# Designing a minibinder for a Hymenobacter DUF4296 protein

The target is a DUF4296 domain-containing protein from Hymenobacter.

Target sequence: MKRYSFRLLGWLSALSLLVAACQKPEEVPVPQQLIPRDKMVSLLIEMHLLEARTDAASLPTDSARALFRQQQKNVYWRYEVSDSAFVQSYRYYATHEKDLDDIYATVVDSLSLREARQQEPGSPPPHR

Starting binder, 64 residues: GDDEEDEEEERAEAALLKRLIRFAIWFLPYNADDDENPAETLALIRRVTASIIRAFARYRRRRR

Backbone model:
Amino acid sequence: MKRYSFRLLGWLSALSLLVAACQKPEEVPVPQQLIPRDKMVSLLIEMHLLEARTDAASLPTDSARALFRQQQKNVYWRYEVSDSAFVQSYRYYATHEKDLDDIYATVVDSLSLREARQQEPGSPPPHR
Amino acid sequence: GDDEEDEEEERAEAALLKRLIRFAIWFLPYNADDDENPAETLALIRRVTASIIRAFARYRRRRR
Repeated sequence: MKRYSFRLLGWLSALSLLVAACQKPEEVPVPQQLIPRDKMVSLLIEMHLLEARTDAASLPTDSARALFRQQQKNVYWRYEVSDSAFVQSYRYYATHEKDLDDIYATVVDSLSLREARQQEPGSPPPHR
Repeated sequence: GDDEEDEEEERAEAALLKRLIRFAIWFLPYNADDDENPAETLALIRRVTASIIRAFARYRRRRR
């Protein structure tokens, strides 16, 4: 009884150490092509502005999607990123909610500022 | 007109929120071209949508 309990306790201790070592096995590994947060913000702003322009063109759905995909490639080229790097980085940040929240907070601020300026017709020139 | 700027800003914010959520729902699965793992794609969309909603909640609090 005593020897069996001692071996059982040792086995449980070893199992606990193993579990602690693998505490976050579901963490998404950092992609080799991880887009930095600042660049991700710029990409998302560009993509949302592109979607808004495509939507304003009043195209049929298939034509709007084709135009968006073609223009999306131009955005990737300008920022020197690939489709897969964008998707993998998006997935990485989505599993790291703090980072994604900070990214979208900046995106919302930037896009809200641009819409406020566009909604001020006849804005006076700045006096500075 | 007795419409306050607050009402017009709320309409613009709602429109922007709808566009951001539409991007997450519509373009992410399409661009992922995902026949590999549809459950992960849906989880991605859900997480991004929640992040956008939280970003707008933060923005609205700062505006007040």

The target's site is helical, with nonpolar residues such as Met47, Phe68, Tyr90, Tyr104 and Val108 among charged ones such as Glu51, Arg65, Arg91 and Asp101. The binder meets it with two helices joined by a loop.

All structures and outcomes here are model predictions, not experimental results. Each candidate makes replacements in the reference, the best binder so far.

## p.Leu20Phe and p.Arg22Lys

Q: Would ordering this pair give me a better binder?

A: No, a predicted equivalent, so the reference stays. In helix 1, Leu20 packs against target His48, and Phe20 also reaches Tyr104, Val107, Val108 and Leu111. Lys22 keeps arginine's salt bridges to target Glu51 and Asp55. More contacts need not mean a better design.

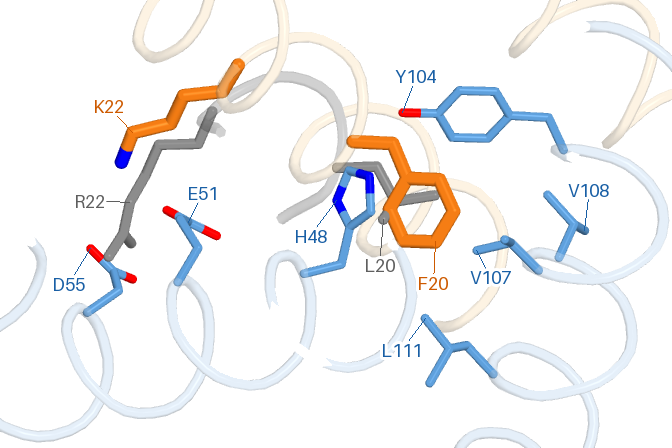
p.Leu20Phe and p.Arg22Lys (old side chains gray, new orange) near target His48, Glu51, Asp55 and Tyr104 (blue). Only one of the repeated predictions is pictured each time, with dashes for its possible hydrogen bonds; the description keeps to bonds found in a majority of the models.

## p.Phe23Tyr, p.Leu44Val and p.Arg47Lys

Q: If the reference acquires these replacements, which way would binding move?

A: Probably nowhere, by prediction, and the reference stays. Tyr23 keeps phenylalanine's contacts with target Met47, His48 and Phe68. In helix 2, binder position 44 trades target Arg91 for Ala94, while position 47 remains peripheral.

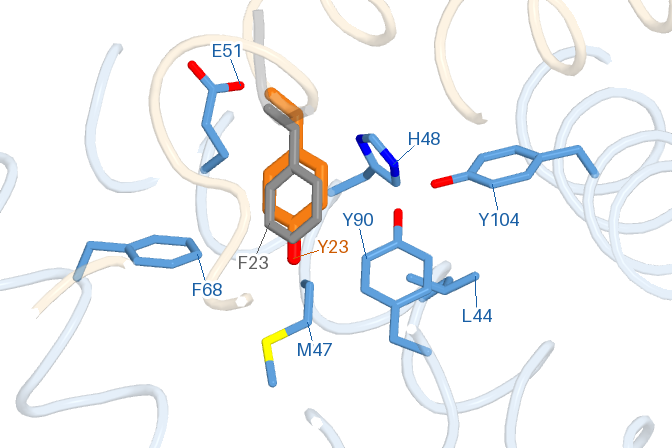
p.Phe23Tyr near target Met47, His48 and Phe68.

## p.Phe27Leu and p.Tyr59Leu

Q: Will these replacements let the binder engage the target more strongly?

A: Yes, the prediction is more strongly, and this becomes the reference. Phe27 only grazes target Phe68, whereas Leu27 nestles against Phe86, Val87 and Tyr90. Binder Phe23 also gains target Phe86. Leu59 keeps target Val108 but loses Ser112. Branched leucine may fit the aromatic patch better, though neither replacement is tested alone.

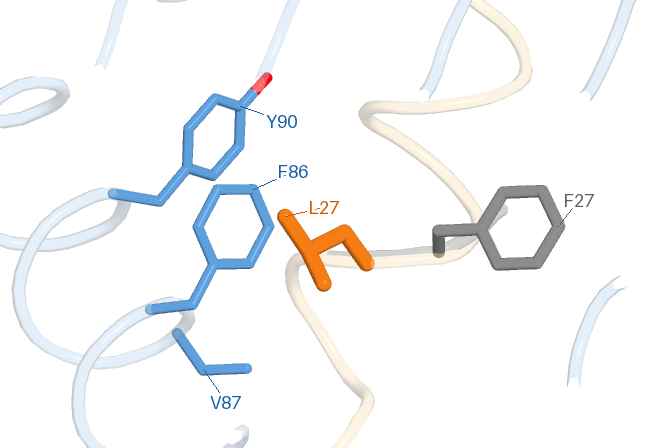
p.Phe27Leu near target Phe86, Val87 and Tyr90, with the old binder laid onto the new pose.

## p.Leu20Ala and p.Arg47Lys

Q: How would this pair change the interaction?

A: It is predicted to weaken it, so the reference stays. Ala20 loses leucine's contact with target His48, and neighboring binder Leu16 loses target Leu111. Position 47 stays marginal, suggesting that the cost comes from space alanine leaves unfilled.

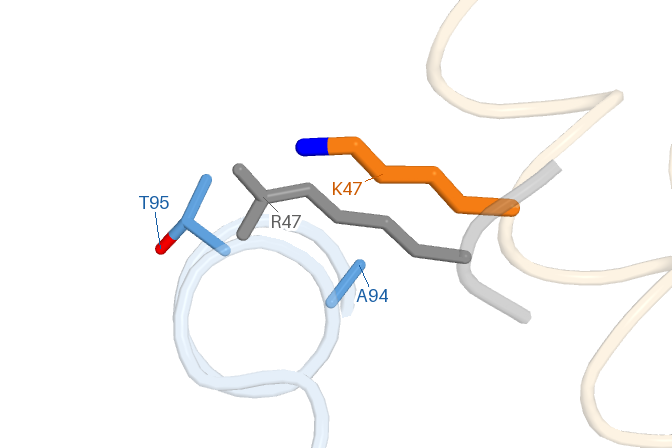
p.Arg47Lys near target Ala94 and Thr95.

## p.Ser51Glu and p.Arg63Ile

Q: Is this pair likely to strengthen binding?

A: No, predicted binding is far weaker, with no reliable pose, and the reference stays. Ser51 hydrogen-bonds to target Asp101 and the Leu100 backbone, while Arg63 merely brushes target Ser112. Glutamate plausibly crowds serine's niche and repels Asp101, although Ile63 may contribute.

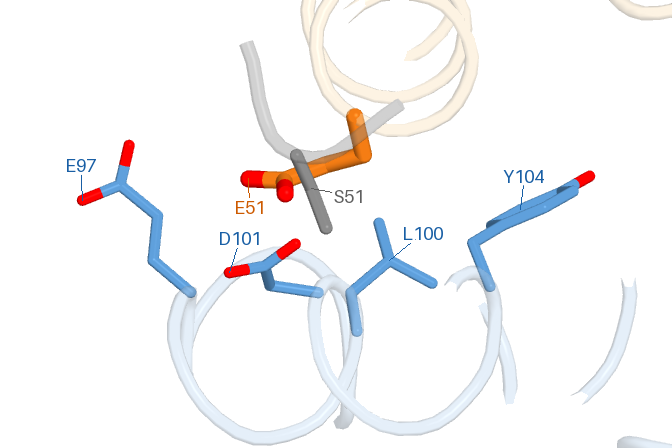
p.Ser51Glu near target Glu97, Leu100, Asp101 and Tyr104.

## p.Phe23Tyr and p.Phe56Gln

Q: Can you tell me whether these replacements damage the interface?

A: Yes, modelled binding suffers greatly, and the reference stays. Tyr23 exchanges target Leu44 and Phe86 for His48 and Glu51. Polar Gln56 hardly reaches target Val108, which Phe56 covers. Tyr23 appears in an earlier neutral candidate, so Gln56 is suspect, but position 23's surroundings have since shifted.

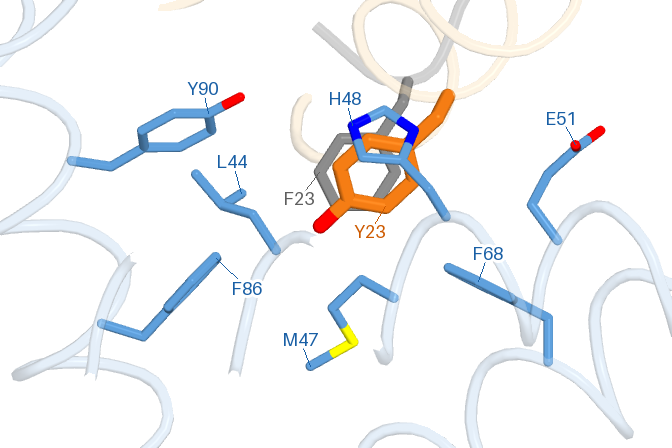
p.Phe23Tyr near target Leu44, His48, Glu51 and Phe86.

## p.Arg22Asn and p.Arg54Lys

Q: Would ordering this pair get me a better binder?

A: No, a worse one is predicted, so the reference stays. Short, neutral Asn22 loses the salt bridges to target Glu51 and Asp55. Lys54 retains those to target Glu97 and Asp101 but stops packing against Glu97. Given the earlier tolerance of Lys22, the missing charge is the likelier cause.

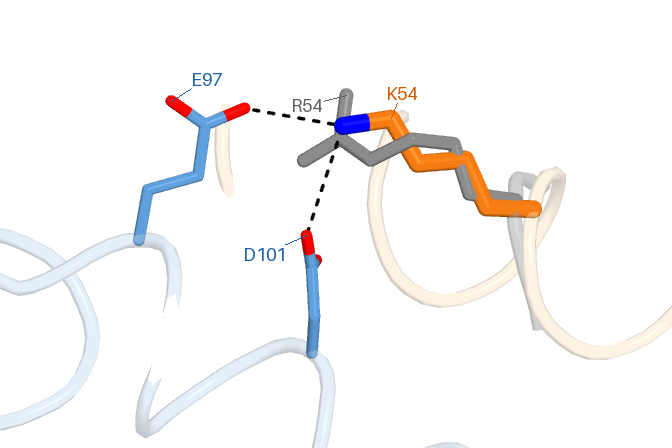
p.Arg54Lys near target Glu97 and Asp101.

## p.Arg46Ala and p.Phe56Val

Q: Supposing the reference takes this pair, where would binding go?

A: Downward, the prediction says, and the reference stays. Position 46 has no stable target contact either way. Val56 still touches target Val108, but binder Leu27 loses target Val87 and binder Val48 loses target Ala94. Phenylalanine's bulk may help seat the helices.

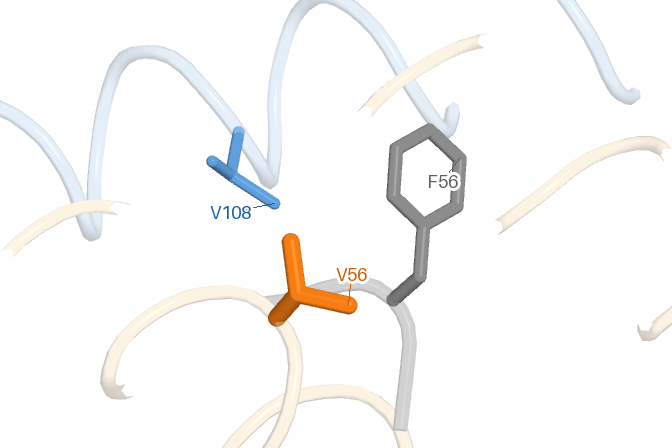
p.Phe56Val near target Val108.

## p.Ala12Arg, p.Trp26Arg and p.Tyr30Glu

Q: Will this trio let the binder grip more strongly?

A: Yes, stronger binding is predicted, making this the reference. Arg12 hydrogen-bonds to target Gln119, where alanine only skims Glu115. Position 26 gives up packing against target Phe68 and Gln72 for a salt bridge to Glu51. Glu30 pairs with target Arg69, replacing tyrosine's faint contacts with Asp83 and Val87. Complementary polar pairing probably helps, with the credit shared.

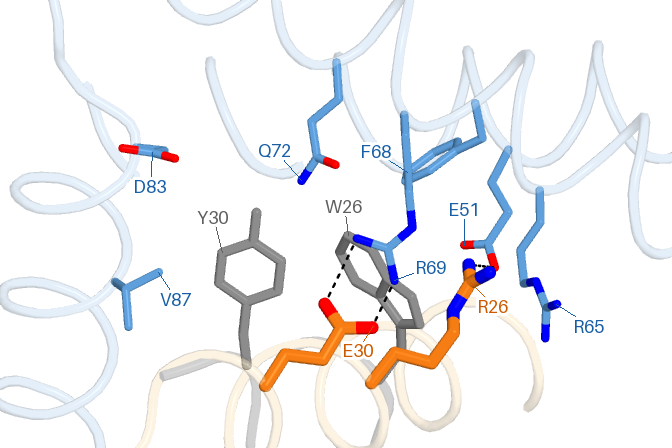
p.Trp26Arg and p.Tyr30Glu near target Glu51, Phe68, Arg69 and Gln72.

## p.Leu28Val and p.Glu36Arg

Q: What would these replacements do to the interaction?

A: They are expected to weaken it, so the reference stays. Shorter Val28 scarcely reaches target Tyr90, against which leucine rests. In the loop, Arg36 forfeits glutamate's salt bridge to target Arg91 and may be repelled. Either loss could matter.

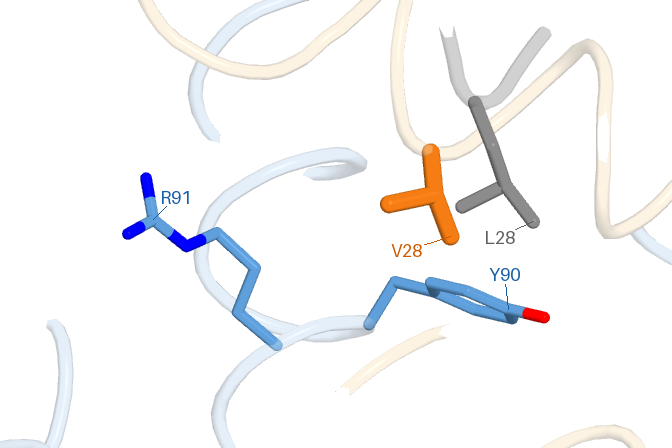
p.Leu28Val near target Tyr90 and Arg91.

## p.Asp33Glu and p.Asn37Thr

Q: Are these replacements likely to strengthen binding?

A: Yes, by prediction, and they enter the reference. Neither original loop residue holds a target contact. Glu33, one methylene longer than aspartate, packs against target Arg91 and forms a salt bridge with it, while Thr37 stays unengaged. The added reach is a plausible explanation.

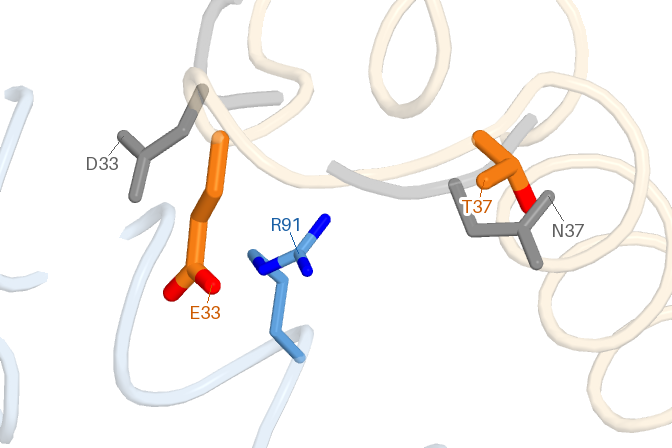
p.Asp33Glu and p.Asn37Thr with target Arg91.

## p.Leu20Trp, p.Glu30Ala and p.Arg47Pro

Q: Could you say whether this trio harms the interface?

A: Yes, predicted binding suffers severely, no dependable pose emerges, and the reference stays. Tryptophan may overfill Leu20's space beside target His48. Ala30 cannot keep glutamate's salt bridges to target Arg65 and Arg69. Proline at peripheral position 47 may disrupt helix 2. These effects cannot be separated.

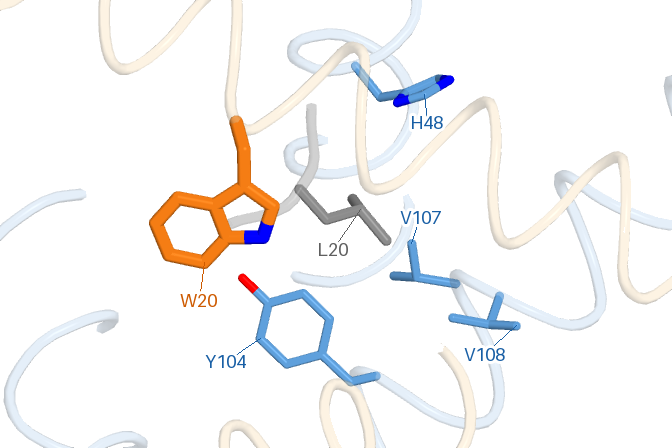
p.Leu20Trp near target His48, Tyr104, Val107 and Val108, with the candidate laid onto the reference pose.

## p.Asp2Pro and p.Asp6Arg

Q: Would ordering these replacements give me a better binder?

A: Yes, a better binder is predicted, and it becomes the reference. Both positions lie early in helix 1, without lasting target contact before or after. Elsewhere, binder Phe23 gains target Tyr90 and binder Val48 gains target Ala94. The contacts do not explain how this arises.

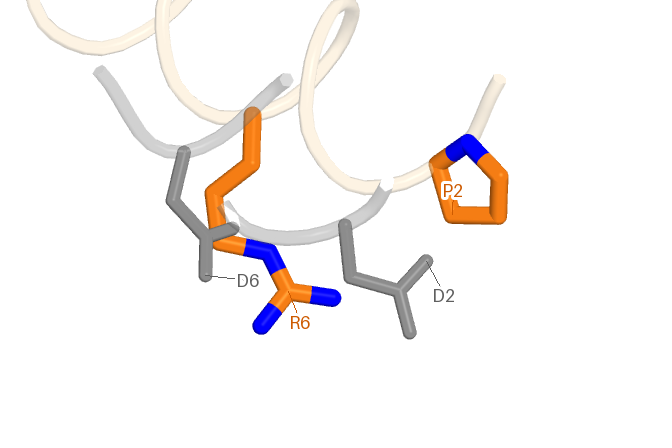
p.Asp2Pro and p.Asp6Arg, with no target residue close enough to draw.

## p.Phe23Trp and p.Arg63Leu

Q: If the reference gains this pair, which way would binding move?

A: Sharply downward, by prediction, so the reference stays. Trp23 keeps target Met47, Phe68 and Phe86 but loses Leu44 and Tyr90, suggesting that the larger ring fits poorly. Leu63 loses arginine's slight touch on target Ser112. Both candidates lacking Arg63 fare badly, so its role remains open.

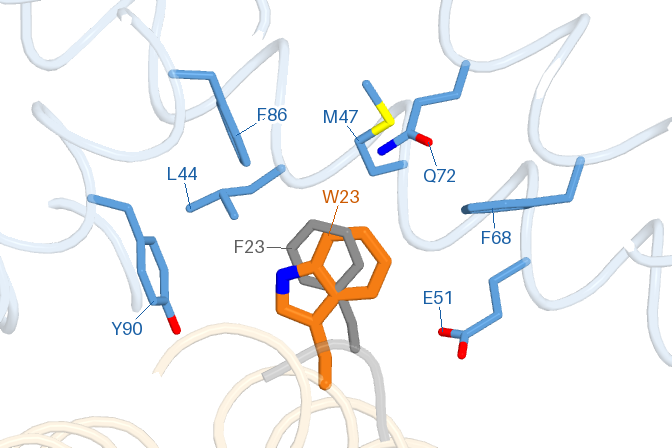
p.Phe23Trp near target Leu44, Met47, Phe68, Phe86 and Tyr90.

## p.Glu5Ala and p.Ala14Arg

Q: Will this pair let the binder engage more strongly?

A: No, about as strongly in the prediction, and the reference stays. Neither helix 1 position engages the target before or after, consistent with the flat result.

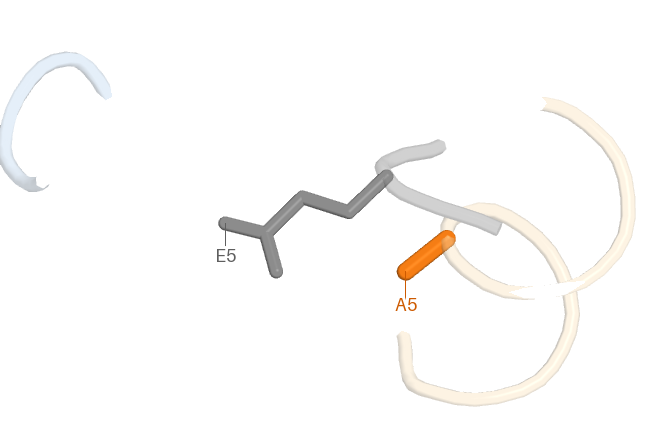
p.Glu5Ala, with no target residue close enough to draw.

## p.Leu20Met, p.Leu27Val and p.Arg62Ile

Q: How would this trio change the interaction?

A: It is predicted to weaken it, so the reference stays. Met20 packs against target His48, Tyr104 and Val108, which leucine now touches only lightly. However, Val27 loses target Phe86, Ile62 loses arginine's salt bridge to target Asp109, and binder Glu33 loses target Arg91. These losses may outweigh the added packing.

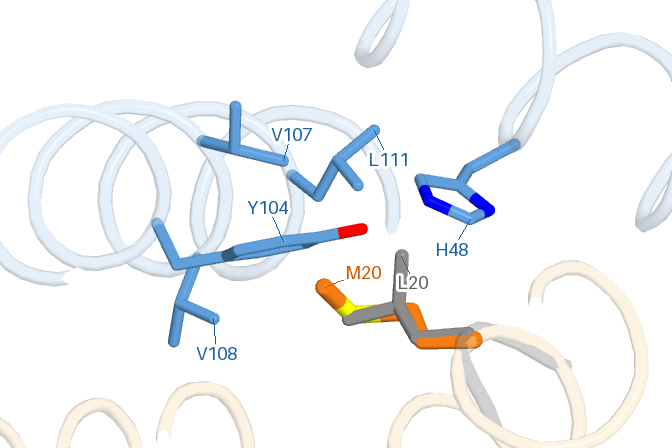
p.Leu20Met near target His48, Tyr104 and Val108.

## What this target wants

The best design is the candidate that adds p.Asp2Pro and p.Asp6Arg. It also carries p.Ala12Arg, p.Trp26Arg, p.Phe27Leu, p.Tyr30Glu, p.Asp33Glu, p.Asn37Thr and p.Tyr59Leu. It is predicted to bind far better than the start, with a confidently modelled interface.

Final sequence: GPDEEREEEERREAALLKRLIRFAIRLLPENAEDDETPAETLALIRRVTASIIRAFARLRRRRR

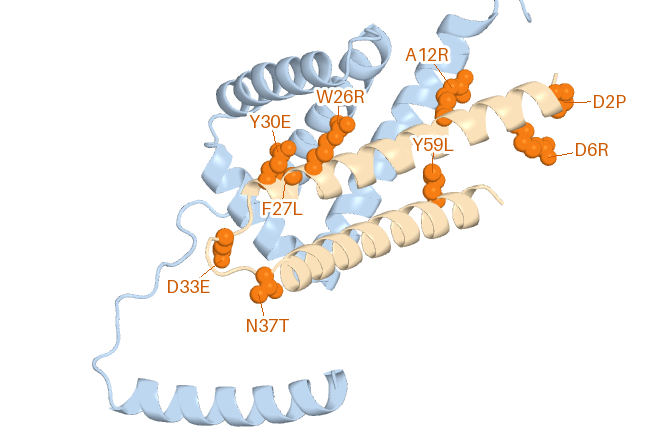
The final complex, target pale blue and binder pale orange, with side chains that differ from the start as orange spheres.

The predictions favor a closely fitted nonpolar core. Binder Phe23, Leu27 and Leu28 cover the target patch around Met47, Phe68, Phe86 and Tyr90. Binder Val48, Ile52, Ala55, Phe56 and Leu59 line target Tyr104 and Val108. Position 20 accepts leucine or phenylalanine, and small Ser51 supplies hydrogen bonds at target Leu100 and Asp101.

Around that core, they favor complementary charges: positive binder residues at 19, 22 and 26 for target Glu51 and Asp55, at 54 for target Glu97 and Asp101, and at 62 for target Asp109. Binder glutamates suit position 30, facing target Arg65 and Arg69, and positions 33 and 36, facing target Arg91.

Although replacements are only tested in groups, the predictions argue against shrinking binder residues 20, 27, 28 or 56, placing tryptophan at 20 or 23, glutamate at 51 or proline within helix 2, and removing or reversing paired charges.